# A nanobody against a 20.8 kDa baculovirus protein

The target was the uncharacterized 20.8 kDa protein in the FGF-VUBI intergenic region of Autographa californica nuclear polyhedrosis virus.

Target sequence: MWTLQQPDLYAYAVHDGAKRTKIAAFDLDGTLISSKTRSKFPKNPDDWQLLPCAHKLKRLYELGYDLVVFTNQAHLGSGKIKASDLLYKLENIKKATGVPISFYVSPNKDEHRKPDTGMWREMAKQFTHIDKEQSFYVGDAAGRINLTTGQKDFSDSDRVFAKNLSLQFYTPEQFIQLDLDL

Starting nanobody, numbered sequentially rather than by an antibody scheme: QWQLVESGGGLVQAGGSLRLSCTASGFTISSYYTGWYRQTAGNEREWVAFIYSSGITAYADSVKGRFTISRDNAKNTVYLQMNSLKPEDTAVYYCATGRSGSGGGFSWGQGTPVTVSS

A model of the two together, with the target as the first chain:
């Protein structure tokens, strides 16, 4: 099911049913899942839990979206985590959401790594047409600054990824505010 | 050092109410997102409610309309008001906080048990 399409990209493309035209795309860490601990780099493949955005995926699927995850995983490329552990984790995350999800994983610092658009381009090969105006990307690396504490996002890679693709971008909290039942 | 302390759990009859508190020390709770999770023996922790640093809230379908999450910044405390309690709400309730935009994990409290009798 999983393929290494190049030495620098892992992909799982859902093959069930006809491809749709609208993509609901998500970052993984800090968007759909968080670690159960304070570890920035959890090594236990069971150390994850769903965040609120993940509980909306079933409704998006019912509304006619194909669901896709784009995740940078530099620890895979550096060898700090094993590919088998990561794939096991992603399979269990998919099972917990209960919907078909495609995953694209960038292990290295190349054109596949967000904010570069290589993972999207590889995903797009599975589609005859993508309606980008009805598609969107959700990510927590948005370059936000908390004006009270001066705390800021560790990067803006998710926001810039969406900008490079001309996709509607939402932070997780913006996405949660959307009324999907219209 | 970050600490979260839950309180307010106990035994309550079905249809009753409880208010859980989660008080933070060592950091400013409003700078982070905060959630309530619950767990029964032998099961995974289940998401209940979230409040983002912005104040935006989200709820699991099983508790919408019955539970309300809120924050008092002056007391560095997040609350879960639980109304119309049902026996299936019986669990240990955990407060957890995490940092937006970091990709990091949660800090957890030790939990407060809630028992809803029929």
């Amino acid at each position: 099911m999983w393929t290494l399409q190049q030495p620098d990209l892992y992909a799982y493309a859902v093959h069930d049913g006809a491809k749709r035209t609208k993509i609901a795309a998500f970052d993984l860490d800090g968007t759909l899942i968080s670690s159960k601990t304070r570890s920035k780099f959890p090594k236990n493949p069971d150390d994850w839990q769903l965040l609120p955005c993940a509980h909306k995926l079933k409704r998006l699927y019912e509304l006619g979206y194909d669901l896709v995850v784009f995740t940078n995983q530099a620890h895979l490329g550096s060898g700090k985590i094993k590919a088998s552990d990561l794939l096991y984790k992603l399979e269990n995350i998919k099972k917990a959401t209960g919907v078909p999800i495609s995953f694209y994983v960038s292990p290295n610092k190349d054109e596949h790594r967000k904010p570069d658009t290589g993972m999207w381009r590889e995903m797009a090969k599975q589609f005859t047409h993508i309606d980008k105006e009805q598609s969107f990307y959700v990510g927590d690396a948005a370059g936000r600054i908390n004006l009270t504490t001066g705390q800021k996002d560790f990067s803006d890679s998710d926001r810039v990824f969406a900008k490079n693709l001309s996709l509607q971008f939402y932070t997780p909290e913006q996405f949660i505010q959307l009324d999907l039942d219209l | 050092q970050w600490q979260l302390v839950e309180s307010g759990g106990g035994l309550v009859q079905a249809g009753g109410s409880l208010r859980l508190s989660c008080t933070a020390s060592g950091f400013t709770i409003s700078s982070y997102y905060t959630g309530w999770y619950r767990q029964t023996a032998g099961n995974e922790r289940e998401w209940v409610a979230f409040i983002y640093s912005s104040g935006i809230t989200a709820y699991a379908d099983s508790v919408k309309g019955r539970f309300t999450i809120s924050r008092d910044n002056a007391k560095n405390t997040v609350y879960l008001q639980m109304n119309s309690l049902k026996p299936e709400d019986t669990a240990v309730y955990y407060c957890a906080t995490g940092r937006s935009g970091s990709g990091g994990g949660f800090s957890w409290g030790q939990g407060t048990p809630v028992t809803v009798s029929s």

All structures and binding effects described here were predicted by a model, not measured at the bench.

## CDR2 and the target's C-terminal helix

The first step was Y52F in CDR2, and the prediction was that a binder taking it on would engage the target far less well. The tyrosine had rested against the target's helical E173 and I176, whereas the phenylalanine variant could not be placed reliably. That suggested the hydroxyl mattered, although no hydrogen bond explained why. The starting design remained the template, the best design so far.

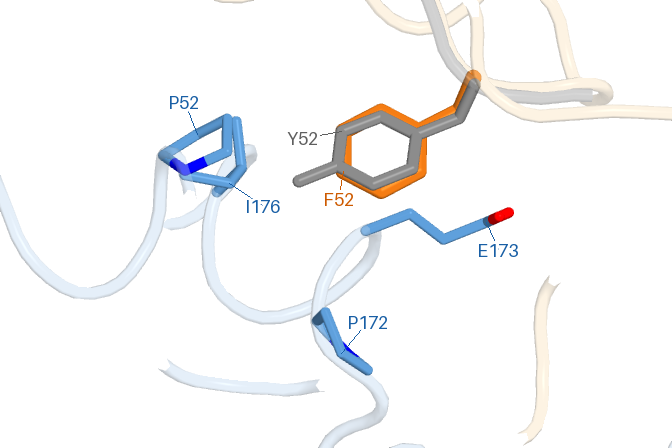
Y52F beside target P172, E173 and I176, with the old side chain gray, the new one orange and target residues blue. The close-ups each come from a single predicted structure, whose polar contacts are dashed; the text follows the consensus of the predictions, so the two can differ.

## The middle of CDR3

Should the binder carry G101S, the model indicated, its affinity would fall. Serine kept the glycine's backbone hydrogen bond with target F154 and added bonds to the main chain of K152 and F154. Elsewhere, however, binder Y37 lost its hydrogen bond to target L50, and binder Y52 left target I176. The local gain may have cost the wider fit, and glycine stayed.

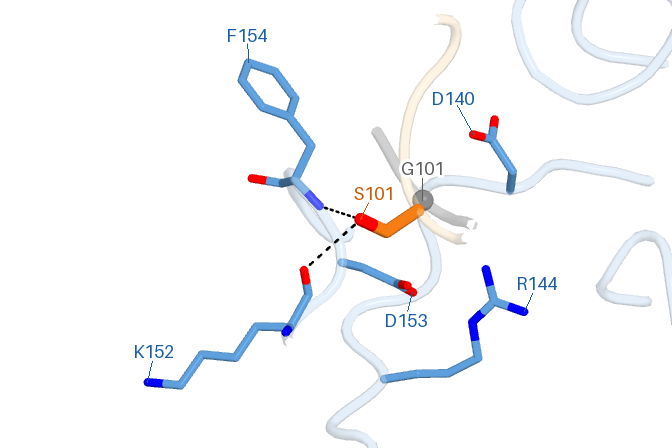
G101S with target K152, D153 and F154.

The S102I variant seemed, in the prediction, to bind more strongly than the template. Serine had only grazed target D140 and F154, while isoleucine lay against K40, plausibly using the lysine's hydrocarbon stem. Binder S100 gained a hydrogen bond to target D140 and binder Y33 met target L51, though several other CDR3 hydrogen bonds disappeared. This became the template.

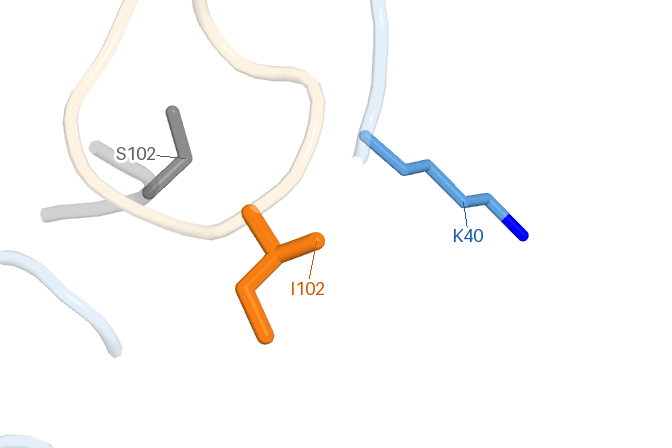
S102I near target K40, with the old binder superimposed on the new pose.

## The CDR2 face

For F50I, Y52I, I56K and A58I together, the computed verdict was strongly unfavorable. In the template, F50 had covered target L51 and P52, while the other three residues lined target E173, I176 and Q177. No dependable pose survived. Removing two aromatic rings may have spoiled the fit, but no single mutation could be blamed, and none was kept.

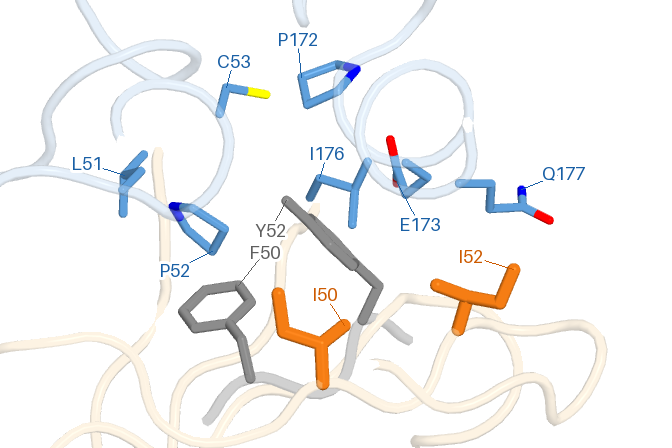
F50I and Y52I among target L51, P52, E173 and I176.

## CDR3 and its neighboring loops

Per the model, I102D probably impaired recognition severely. The isoleucine's contact with target K40 gave way to a salt bridge with target R113, while binder S100 and F106 lost hydrogen bonds to target D140 and S35, respectively. In this setting, the new charge pair apparently did not make up for a disturbed loop. The template kept I102.

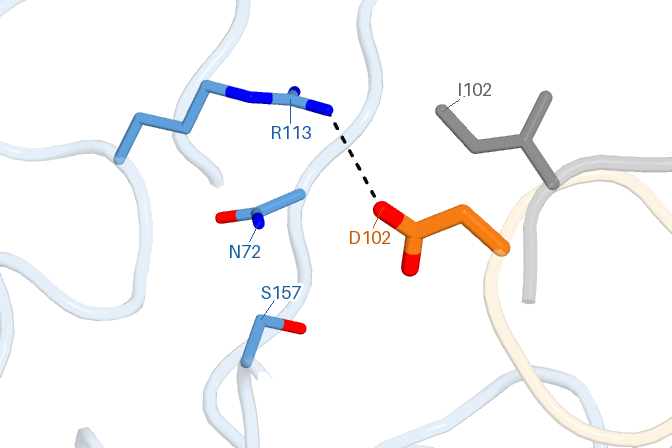
I102D with target N72, R113 and S157, the old binder overlaid on the new pose.

As a result of S30N in CDR1 and G104L in CDR3, predicted affinity decreased sharply. Neither side chain found a firm partner: the asparagine skimmed target N146, T148 and T149, and the leucine, like the glycine before it, only brushed the loop around target R38. Binder I102 also lost target K40, and binder F50 lost target L51. Losing glycine's flexibility was one possible cause, and the pair was dropped.

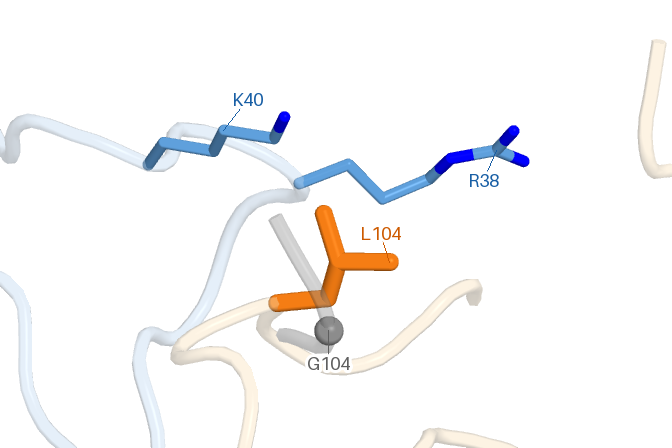
G104L beside target R38 and K40.

If the binder took on Y52I and I56K in CDR2 with G105Q and S107E in CDR3, its engagement was expected to be badly impaired. Binder Y52 and I56 had leaned on the helix bearing target E173, and binder G105 had made a backbone hydrogen bond to target R38. Lysine near that glutamate and glutamate near that arginine looked complementary on paper, yet no convincing complex emerged. Losing Y52 was again a suspect, and the template stood.

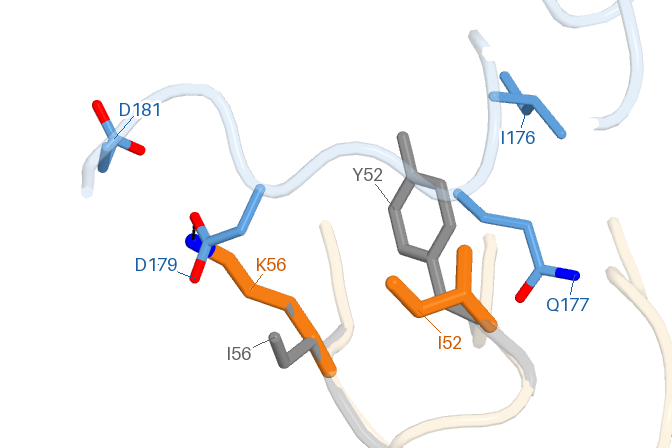
I56K and Y52I with target I176, Q177, D179 and D181, the old binder superimposed on the new pose.

With the binder carrying S100T in CDR3, affinity was predicted to fall steeply. Serine had hydrogen-bonded to target D140, whereas threonine sat against target G30 and L51 and bonded to G30 through its backbone. Binder Y33 and F50 both lost their hold on that leucine. One extra methyl group apparently sufficed to rearrange the neighborhood, so serine was retained.

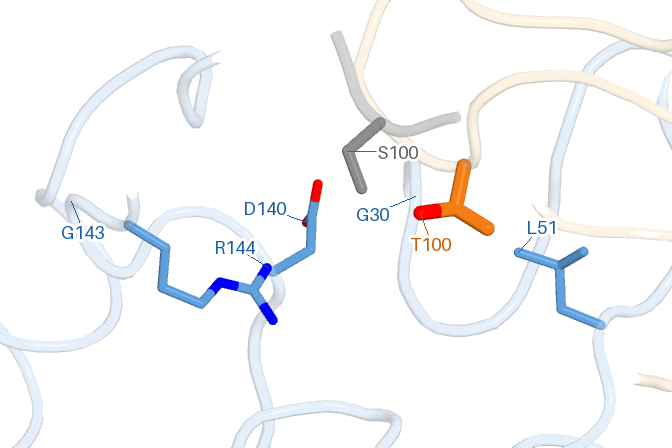
S100T among target G30, L51 and D140.

It seemed from the model that a variant combining S30N, I56V, I102D and F106T bound more strongly than the template. In CDR3, F106 had spread over target S34, K36, Q49 and L51. Threonine traded that packing for a side-chain hydrogen bond to the backbone of target S35 and main-chain bonds with T37 and R38, chemistry suited to an exposed loop.

Binder N30 bonded through its backbone to target N146, binder V56 preserved the contacts with target E173 and Q177, and binder D102 now lay against target F154. All four mutations were carried forward. None could be credited alone, but since I102D had fared badly by itself, its effect evidently depended on its companions.

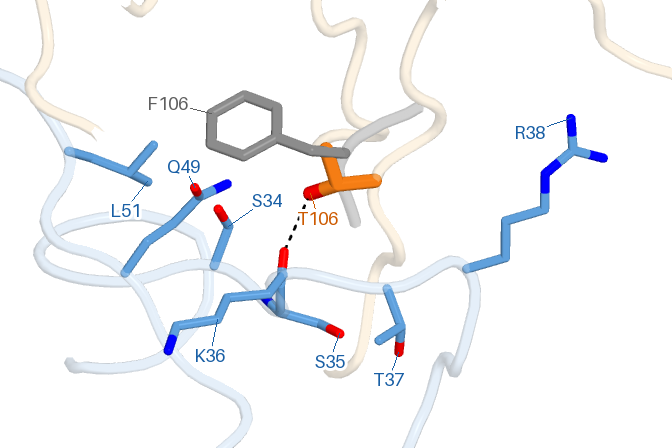
F106T along target S34 to R38, with Q49 and L51.

Looking at S53N, S54N and V56L in CDR2 with G103D in CDR3, the predicted verdict was very unfavorable. Binder N53 drew closer to target N146, and binder D103 replaced glycine's glancing contacts with hydrogen bonds to the backbone of target K40 and F41. The other two positions kept their partners. Meanwhile, binder S31 lost target T149 and binder Y52 lost target P172, which perhaps outweighed the gains. The set was discarded.

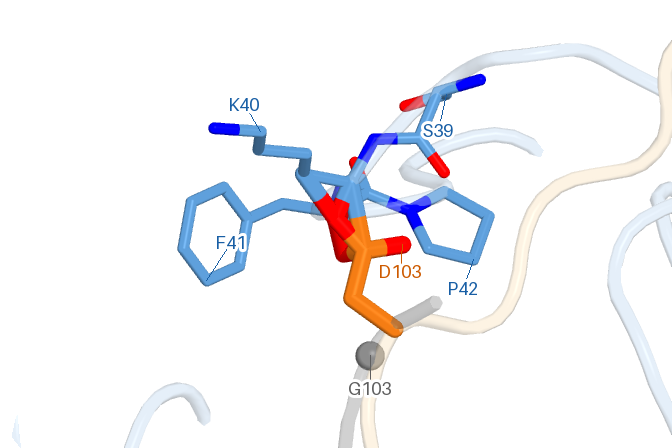
G103D beside target S39, K40, F41 and P42.

## Along the target's S34 to K40 loop

According to the model, G104L with G105T probably weakened recognition a great deal. Leucine found little to hold. Threonine, replacing a loosely engaged glycine, hydrogen-bonded to target S34, S35, R38 and Q49, but binder T106 lost bonds to target S35 and T37. The new threonine appeared to compete with its neighbor in this combination, and the template was unchanged.

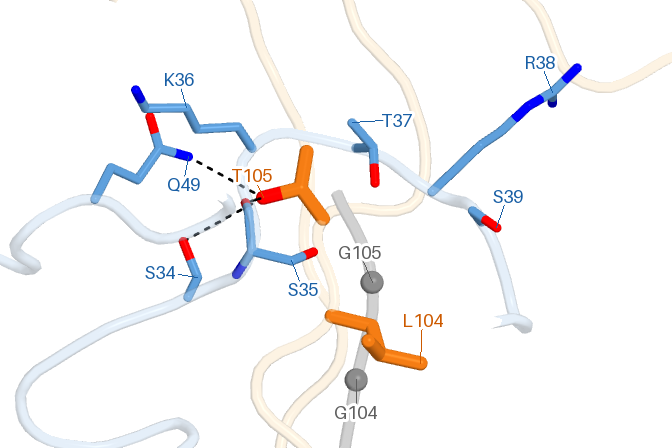
G105T and G104L along target S34 to S39, with Q49.

With the reversions N30S and T106F, computed affinity decreased greatly. Binder residue 30 lost its backbone bond to target N146. Phenylalanine again covered target Q49 and L51 and still paired with the loop's main chain, but had no hydroxyl to offer target S35. This implied that binder N30, T106 or both mattered alongside V56 and D102, and both stayed.

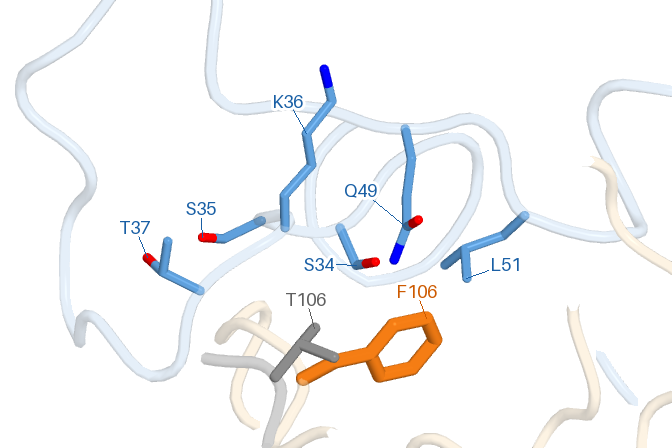
T106F with target S35, T37, Q49 and L51.

## The CDR2 rim

If the binder acquired S53H and S54H, its modelled engagement was likely to be much poorer. The serines had scarcely reached target N146 and E173, and the histidines settled against those residues. However, binder S31 exchanged its hydrogen bond to target T149 for one to Q151, and framework Y37 came away from target Q49. The added bulk may have shifted the binder, and the serines were kept.

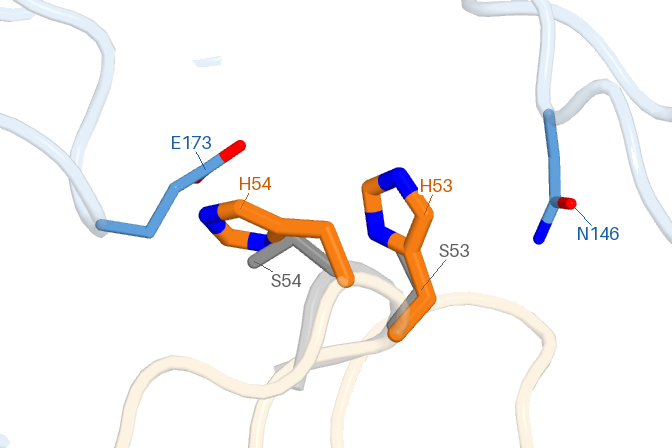
S53H and S54H beside target N146 and E173.

## The CDR3 flanks and CDR1

Should the binder carry G98H and G105T in CDR3, the prediction ran, its affinity would rise slightly. Glycine 98 had lacked a steady partner, while histidine hydrogen-bonded to target S34 and lay against L51, fitting for a ring with polar nitrogens. This time binder T105 rested on target R38 and K40, and binder T106 kept its bonds. Some contacts were lost, including binder Y33 on target L51. Both mutations entered the template, their separate contributions unresolved.

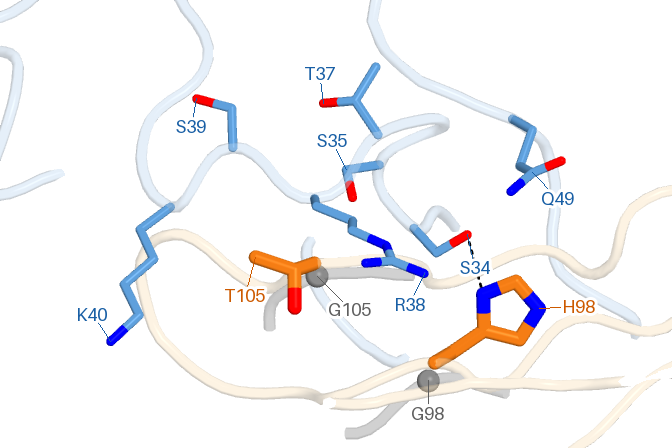
G105T and G98H with target S34, S35, R38 and K40.

Per the model, Y33T in CDR1 with T106W in CDR3 probably did great harm to recognition. Binder Y33 had been only marginally involved, but T106 had been hydrogen-bonded to target S35, T37 and R38. The variant had no trustworthy pose. A bulky indole in place of that threonine was a plausible, though unisolated, cause. Neither mutation was kept.

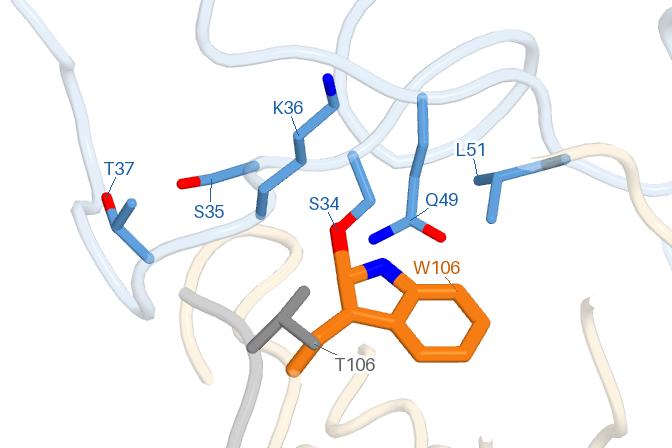
T106W near target S34 to T37, Q49 and L51.

As a result of Y33N alone, predicted affinity increased. The tyrosine had hovered near target G30, D140, R144, P172 and E173, and asparagine made no persistent contact at all. The contacts therefore did not explain the gain, although removing a large, poorly engaged ring may have eased crowding. The mutation was retained.

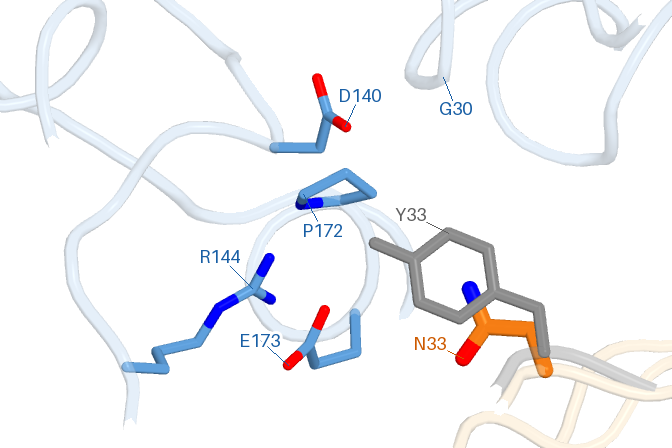
Y33N with target G30, D140, R144, P172 and E173.

## The whole interface

The best design carried S30N, Y33N, I56V, G98H, S102D, G105T and F106T. It had a confidently modelled interface and was predicted to bind far better than the starting nanobody.

Its sequence: QWQLVESGGGLVQAGGSLRLSCTASGFTINSYNTGWYRQTAGNEREWVAFIYSSGVTAYADSVKGRFTISRDNAKNTVYLQMNSLKPEDTAVYYCATHRSGDGGTTSWGQGTPVTVSS

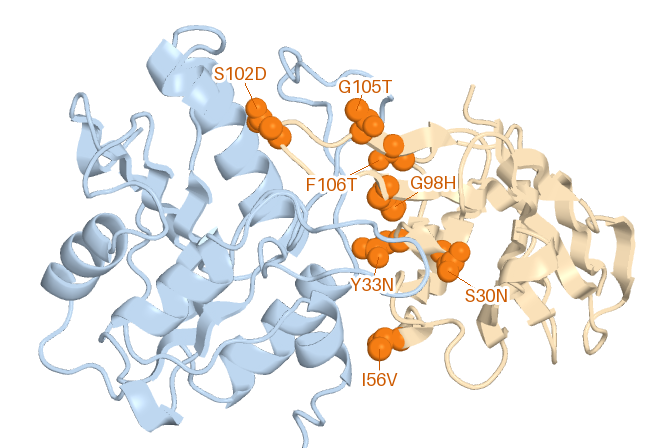
The whole final complex, with the target pale blue, the binder pale orange and side chains that differ from the start as orange spheres.

The predictions favored an aromatic and aliphatic face against the target's helices. Binder W47 and F50 covered the patch at target L51, P52 and H55, while binder Y52, V56 and A58 lined target P172 to Q177. Tyrosine at 52 looked especially worth preserving, since every variant without it lost a reliable pose.

Against the target's loops, they favored mostly compact, polar residues and backbone hydrogen bonding. Binder H98, G104, T105 and T106 followed target S34 to K40, supported by framework W108, and binder N30, S31 and Y32 engaged target N146, T149 and Q151. Asparagine was preferred to tyrosine at binder position 33, while aspartate at 102 was favored only in combination.

The predictions argued against enlarging binder S100 or G101 and, less directly because those mutations came in groups, S53, S54, G103 or G104. New local contacts at such positions repeatedly came with losses elsewhere and weaker predicted binding.